A protein surface that mixes aromatic rings with charged side chains poses a chemical problem: a binder must displace water from it, and compensate for any polar group it buries. Our target was such a surface, on a DUF3598 domain-containing protein from Nostocales.

The target sequence was: MSKQLSDFQVFPKHIGTWSGYWIRIDANAQETDRFEAEVTQNIVDNQWLQTNTYHYADGRTVTNSFVGKVISNDEIEIEAVDVPTWANFTTIAREHGDSIIIFNVWNKATGKLFATEMINLVNNDNKYRTSQSFTEDGQLKGLMLIVEKRIS

We began with this 63-residue helical minibinder: MTQEELLLKTMKEIEPVIQELKKETSDKKLIEKVANKLVDKAARKHGFDYRIADMMLAVILNK

The predicted pose of the binder on its target:
Amino acid sequence: MSKQLSDFQVFPKHIGTWSGYWIRIDANAQETDRFEAEVTQNIVDNQWLQTNTYHYADGRTVTNSFVGKVISNDEIEIEAVDVPTWANFTTIAREHGDSIIIFNVWNKATGKLFATEMINLVNNDNKYRTSQSFTEDGQLKGLMLIVEKRIS
Amino acid sequence: MTQEELLLKTMKEIEPVIQELKKETSDKKLIEKVANKLVDKAARKHGFDYRIADMMLAVILNK
Repeated sequence: MSKQLSDFQVFPKHIGTWSGYWIRIDANAQETDRFEAEVTQNIVDNQWLQTNTYHYADGRTVTNSFVGKVISNDEIEIEAVDVPTWANFTTIAREHGDSIIIFNVWNKATGKLFATEMINLVNNDNKYRTSQSFTEDGQLKGLMLIVEKRIS
Repeated sequence: MTQEELLLKTMKEIEPVIQELKKETSDKKLIEKVANKLVDKAARKHGFDYRIADMMLAVILNK
């Protein structure tokens, strides 16, 4: 019998709205971009609901939405609502211990790892994310450091 | 135009260019360089998120 997402150890701790900055780092360890974003995360009807809202320097605001479904007692599979290219990838997020979520993104066409991200709750109101993305040949394409604080 | 519609339109504009390039060369590094440049230009013009732009590039290169 599948466990309810609201009874997961770590995912429910992320419910709320988070604000922070996202820092892109290239394969030569150089910062190439940074921007601010808000992330809202909820559990509704045993589904993960997430929206990311990005605020770019030119004043544009872009929102992307994601839905996750439970696939085991500690994993959800995540899909994008409004990013059609995401359908070419399989995204699985798993919780670990009391404070860690790791998600991986695989390219369906090649079976290769496209990206991985570790999310660490430092405390109830602060989290860090670190991610790596890869070229088709498996070389590091870039890193992302994300620093977020709860605002609700 | 929604971001979804804009992303699909961008794919329809770039894919034929890359498919034509593949007929002219088998140099994978050149093909990837050209595709990356076109996707990066579109992402800057239309404000695509980096992860979305990288996914777009991967899809284009695997066709």

All structures and binding outcomes here were computed rather than measured. Each candidate made one change to the binder and was compared with the baseline, the best design up to that point.

We started with R51->F, in the binder's third helix. The arginine lay against target W86, with a salt bridge to E117 and a hydrogen bond to S131. The change was predicted to improve binding, and it entered the baseline. Phenylalanine gave up both polar links but nestled among target W86, V105, F114 and A115, suggesting that filling this hydrophobic patch was worth more than pairing a charge.

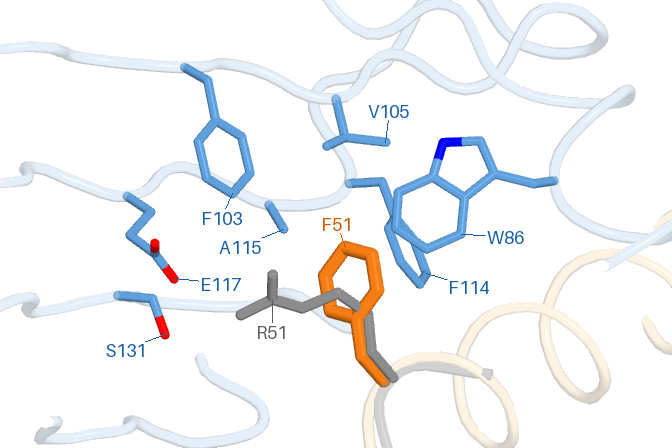
R51->F, with the old side chain gray, the new one orange, and target residues including W86, F114 and E117 blue. Only one of the repeated predictions is pictured each time, with dashes for its possible hydrogen bonds; the text follows the consensus of the predictions, so the two can differ.

K45->L, in the second helix, replaced a lysine with no lasting target contact. The model found it neutral, and the baseline stood. Leucine found no partner either, so its hydrophobic surface probably went unused.

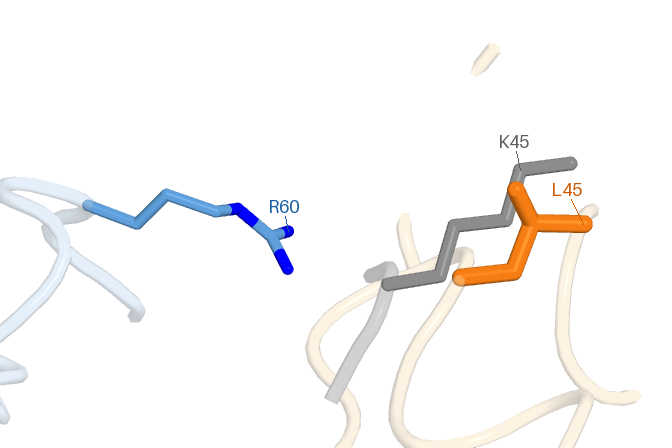
K45->L, with target R60.

Next came I52->K, at a third-helix position resting on target V83. It was predicted to be tolerated, but was not kept. Lysine still touched V83 and added a hydrogen bond to target N64, perhaps only repaying the cost of drawing its charge away from water.

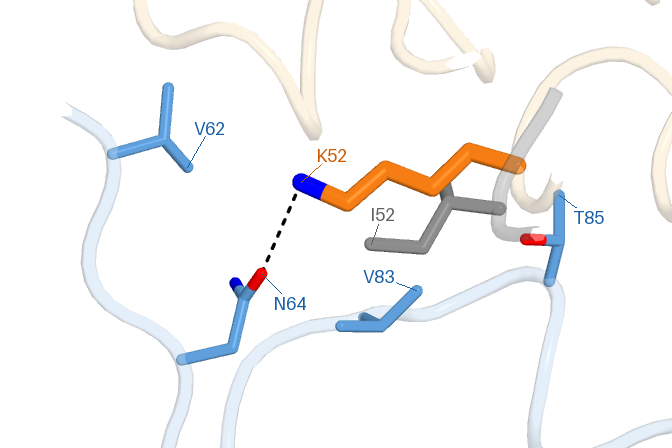
I52->K, with target V62, N64, V83 and T85.

R44->Q altered a second-helix arginine that had no steady hold on the target. Predicted binding scarcely moved, and arginine stayed. The glutamine only grazed target R60.

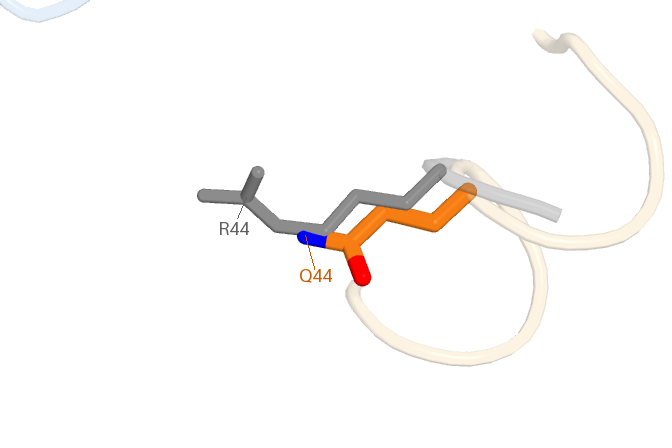
R44->Q, with no target residue near enough to show.

With F51->S we returned to the ring seated among target W86, V105, F114 and A115. This candidate was less likely to bind, by the model, so phenylalanine remained. The complex could not be placed reliably, but a small polar serine would presumably leave the patch unfilled.

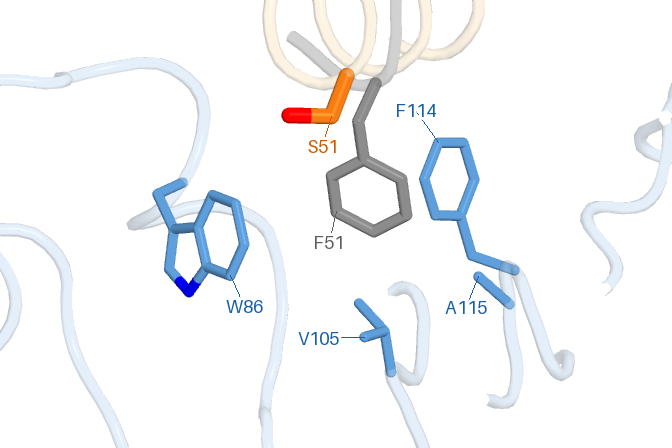
F51->S, with target W86, V105, F114 and A115.

One helical turn along, M55->H replaced a methionine lying against target W86, F89 and F114. The change was predicted to be severely damaging and was dropped. No dependable binding geometry emerged. A flexible, nonpolar methionine can mould itself between aromatic rings, which the stiffer, more polar histidine probably could not do here.

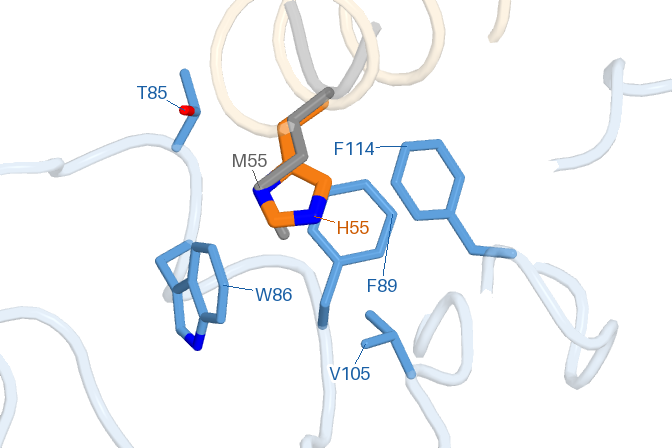
M55->H, with target residues including W86, F89 and F114.

R44->K revisited the unengaged second-helix arginine, this time preserving its charge. It was expected neither to help nor to hurt, and the baseline held. Like glutamine, lysine merely brushed target R60, suggesting that this side chain mattered little.

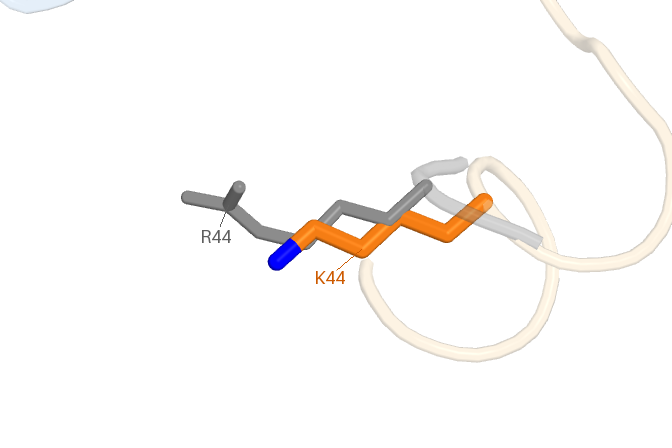
R44->K, with no target residue in range.

Y50->W enlarged a third-helix ring that leaned on target R24 and M144. The candidate was about as likely to bind, by the model, and was set aside. Tryptophan kept both neighbours and reached target S133, but the extra surface apparently bought nothing.

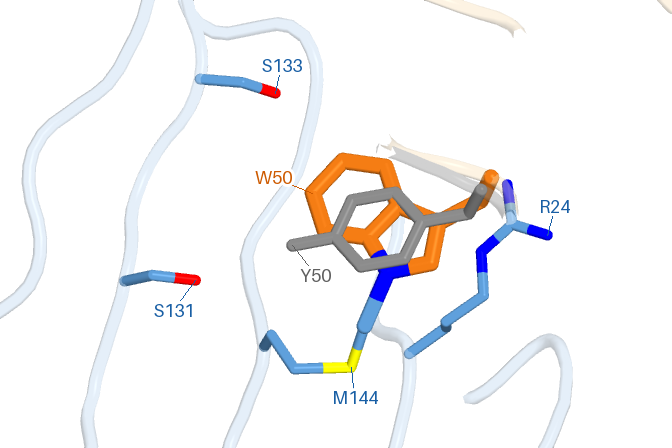
Y50->W, with target R24, S131, S133 and M144.

In the second helix, H46->N changed a residue with a backbone hydrogen bond to target R60. The prediction was essentially unchanged, so histidine stayed. Asparagine made only glancing contact with R60, which suggested that the bond had contributed little.

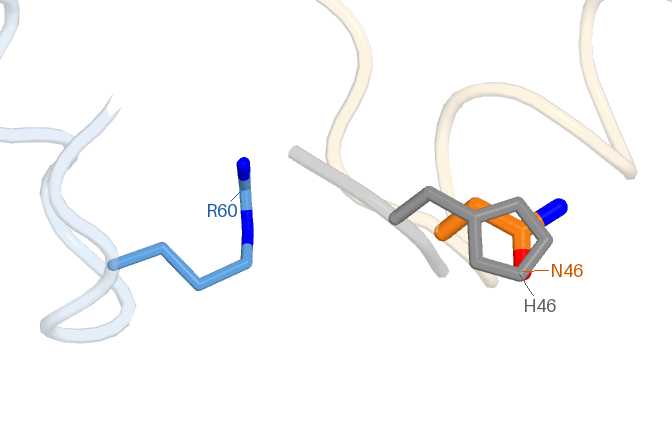
H46->N, with target R60.

F48->L lay in the loop before the third helix, where phenylalanine had no regular target partner. Leucine was predicted to be tolerated, without displacing the baseline. It just skimmed target R60, so neither side chain seemed central to the interface.

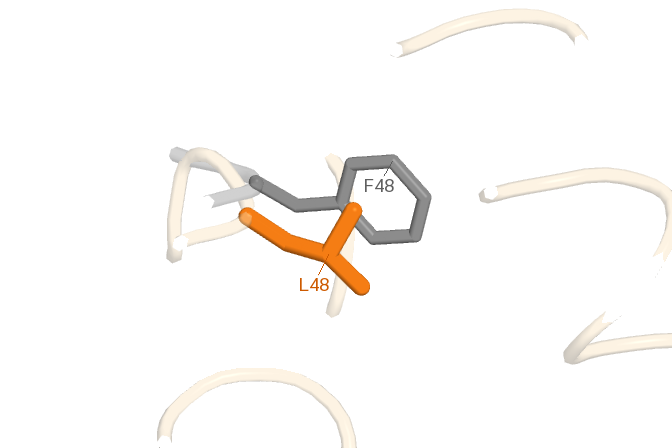
F48->L, with no target residue close enough to draw.

Over in the first helix, E4->F replaced a glutamate resting on target P84. This was expected to hurt, and glutamate was retained. The ring touched both P84 and D82 of the target, so the contacts alone did not explain the loss.

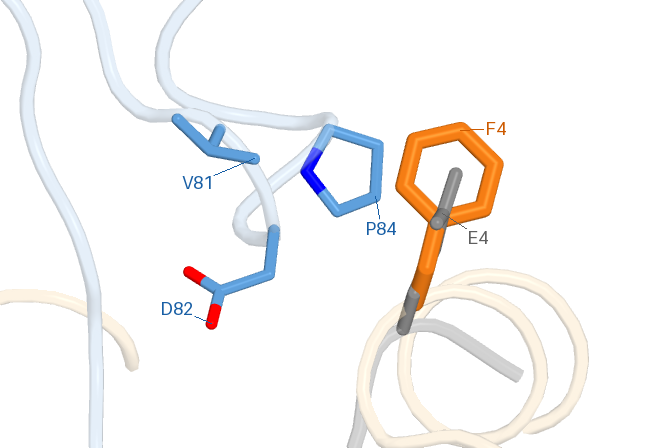
E4->F, with target V81, D82 and P84.

K45->Q returned to the second-helix lysine that lacked a steady partner. Modelled binding stayed level, and we kept lysine. A backbone hydrogen bond to target R60 appeared, apparently adding little.

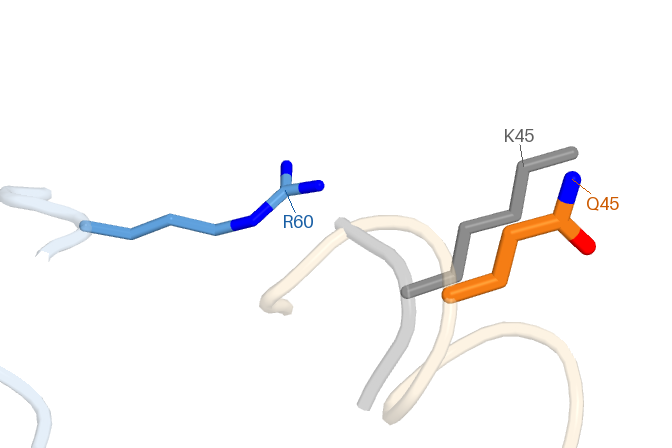
K45->Q, with target R60.

E32->Q neutralised a second-helix glutamate near the like charge of target D137. The expected effect was negligible, and the change was not adopted. Glutamine lightly touched target E136; any repulsion it relieved may already have been screened by water.

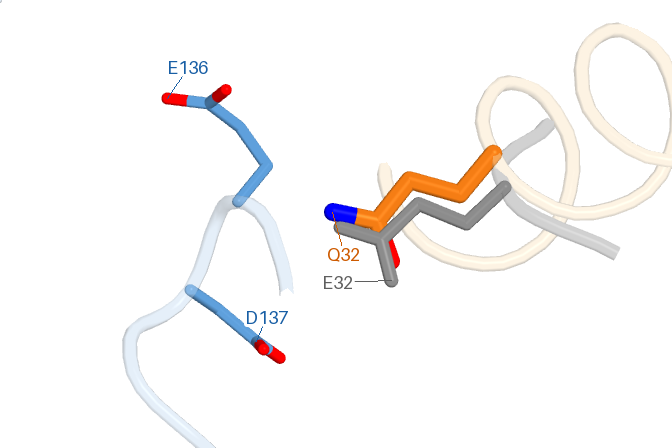
E32->Q, with target E136 and D137.

Along the same helix, N36->A removed a side chain hydrogen-bonded to target K141. It was predicted to be tolerated, though the baseline stayed put. Alanine made no lasting contact, so the bond was probably dispensable, as exposed hydrogen bonds often are.

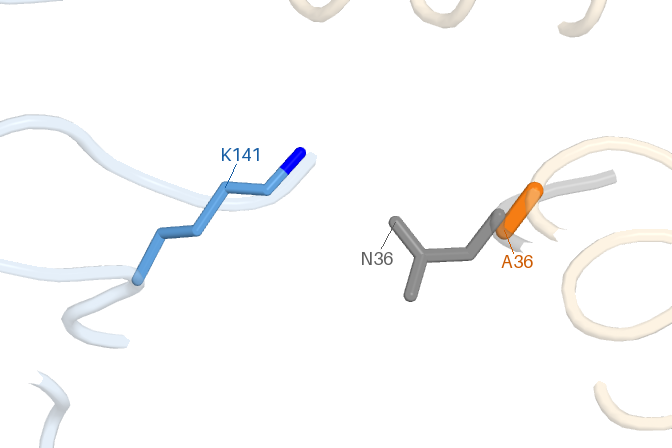
N36->A, with target K141.

D49->E lengthened a loop aspartate that only just reached target F35, Y54 and Y56. The change was predicted to be advantageous and was carried forward. Glutamate settled against target W22 and Y54, while binder R44 and G47 gained backbone hydrogen bonds to target R60 and Y56, respectively. With the charge unchanged, the likely benefit was reach: an extra methylene may have helped seat the whole loop.

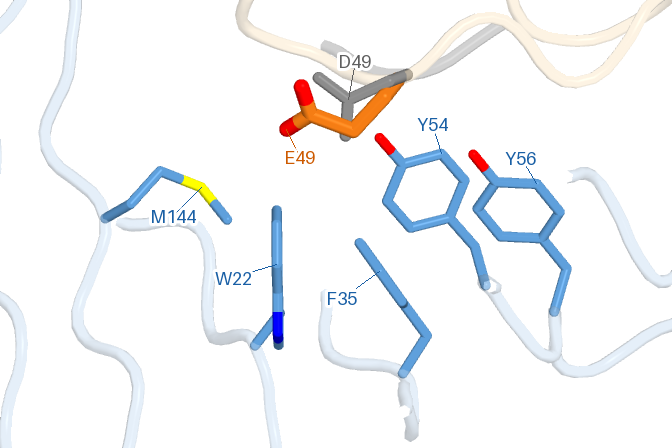
D49->E, with target residues including W22, Y54 and Y56.

D54->M replaced a third-helix aspartate that formed salt bridges with target R24 and K141, hydrogen-bonded to S133 and lay against F114. It was predicted to impair binding greatly, and aspartate stayed. Methionine still touched target F114, S133 and K141, but the polar links vanished, and binder E49 lost its contact with target W22. Nonpolar packing apparently could not replace a carboxylate between two positive charges.

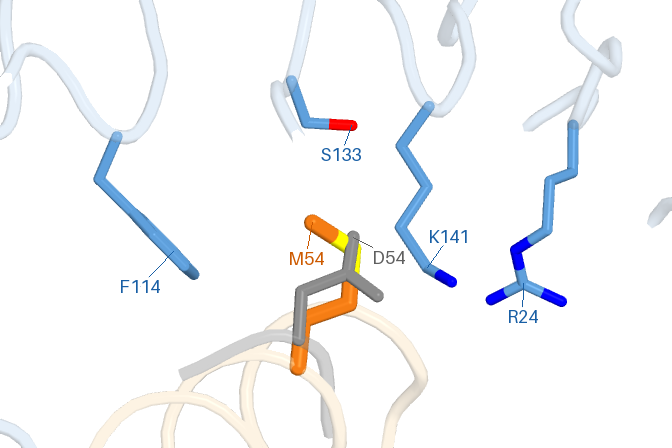
D54->M, with target R24, F114, S133 and K141.

Near the binder's C-terminus, N62->H changed an asparagine hydrogen-bonded to target E136. The model saw little difference, leaving the baseline intact. Histidine lay against target A109 and T110 instead, plausibly trading one modest contact for another.

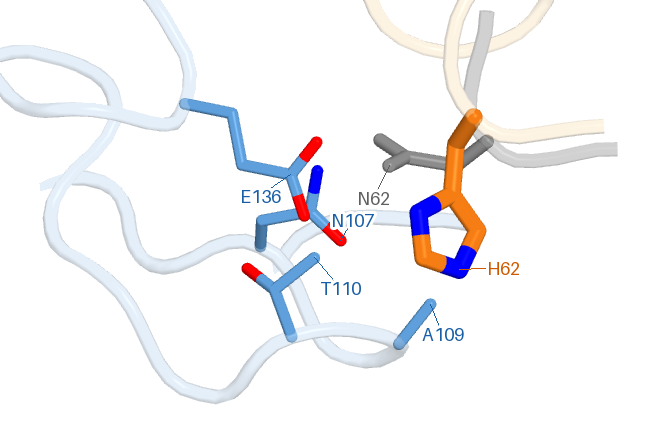
N62->H, with target N107, A109, T110 and E136.

Y50->P replaced the tyrosine at the start of the third helix, which by now touched target R24, D33, F35 and M144 and hydrogen-bonded to D33. The change was expected to help, and it joined the baseline. Proline lost D33 but kept the other neighbours, and some contacts elsewhere lapsed, so added contact was not the explanation. Proline often suits a helix's first turn, and it may have steadied the backbone as neither tyrosine nor tryptophan could.

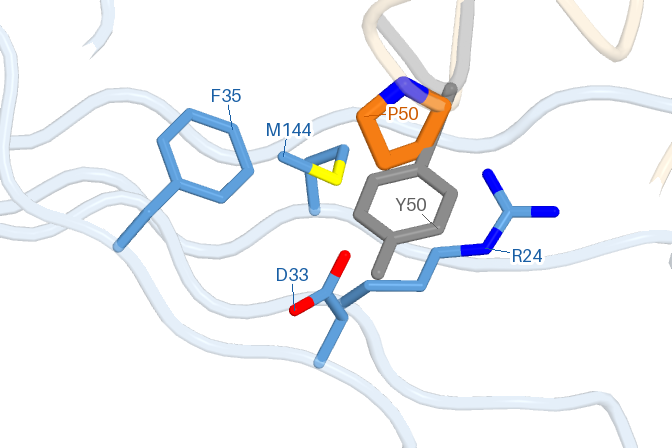
Y50->P, with target R24, D33, F35 and M144.

The best design overall thus carried D49->E/Y50->P/R51->F. By the model, it was far more likely to bind than the starting design, and its interface was predicted with confidence.

Its sequence was: MTQEELLLKTMKEIEPVIQELKKETSDKKLIEKVANKLVDKAARKHGFEPFIADMMLAVILNK

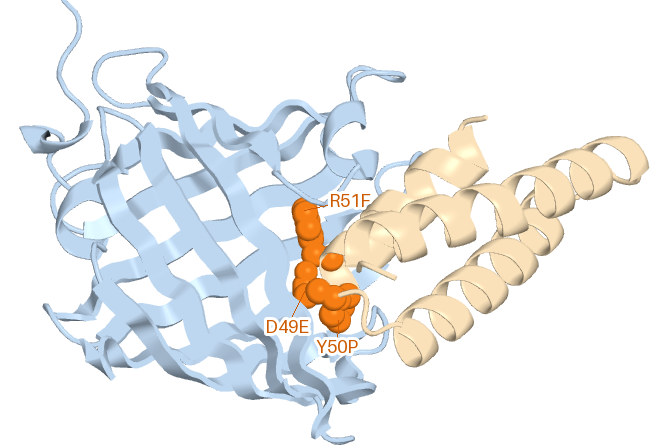
The final complex, with the target pale blue, the binder pale orange, and the side chains of D49->E/Y50->P/R51->F as orange spheres.

So what did this target want from a binder? The predictions favored an interface carried by the third helix and the loop leading into it. At its centre were hydrophobic side chains, binder F51 and M55, against the target's aromatic patch around W86 and F114. Beside them, binder D54 supplied a negative charge between target R24 and K141. The models also preferred a glutamate at binder position 49, long enough to reach target W22 and Y54, and a proline at position 50 to open the helix.

The predictions argued against serine or arginine at binder position 51, histidine at 55, and swapping the acids at 54 and 4 for the hydrophobic residues tried there. The changes tested at binder positions 32, 36, 44 to 46, 48, 52 and 62 made little computed difference. Simply adding a contact was no guarantee of predicted gain; the favored design matched nonpolar side chains to the aromatic patch and kept an acid at the basic site next to it.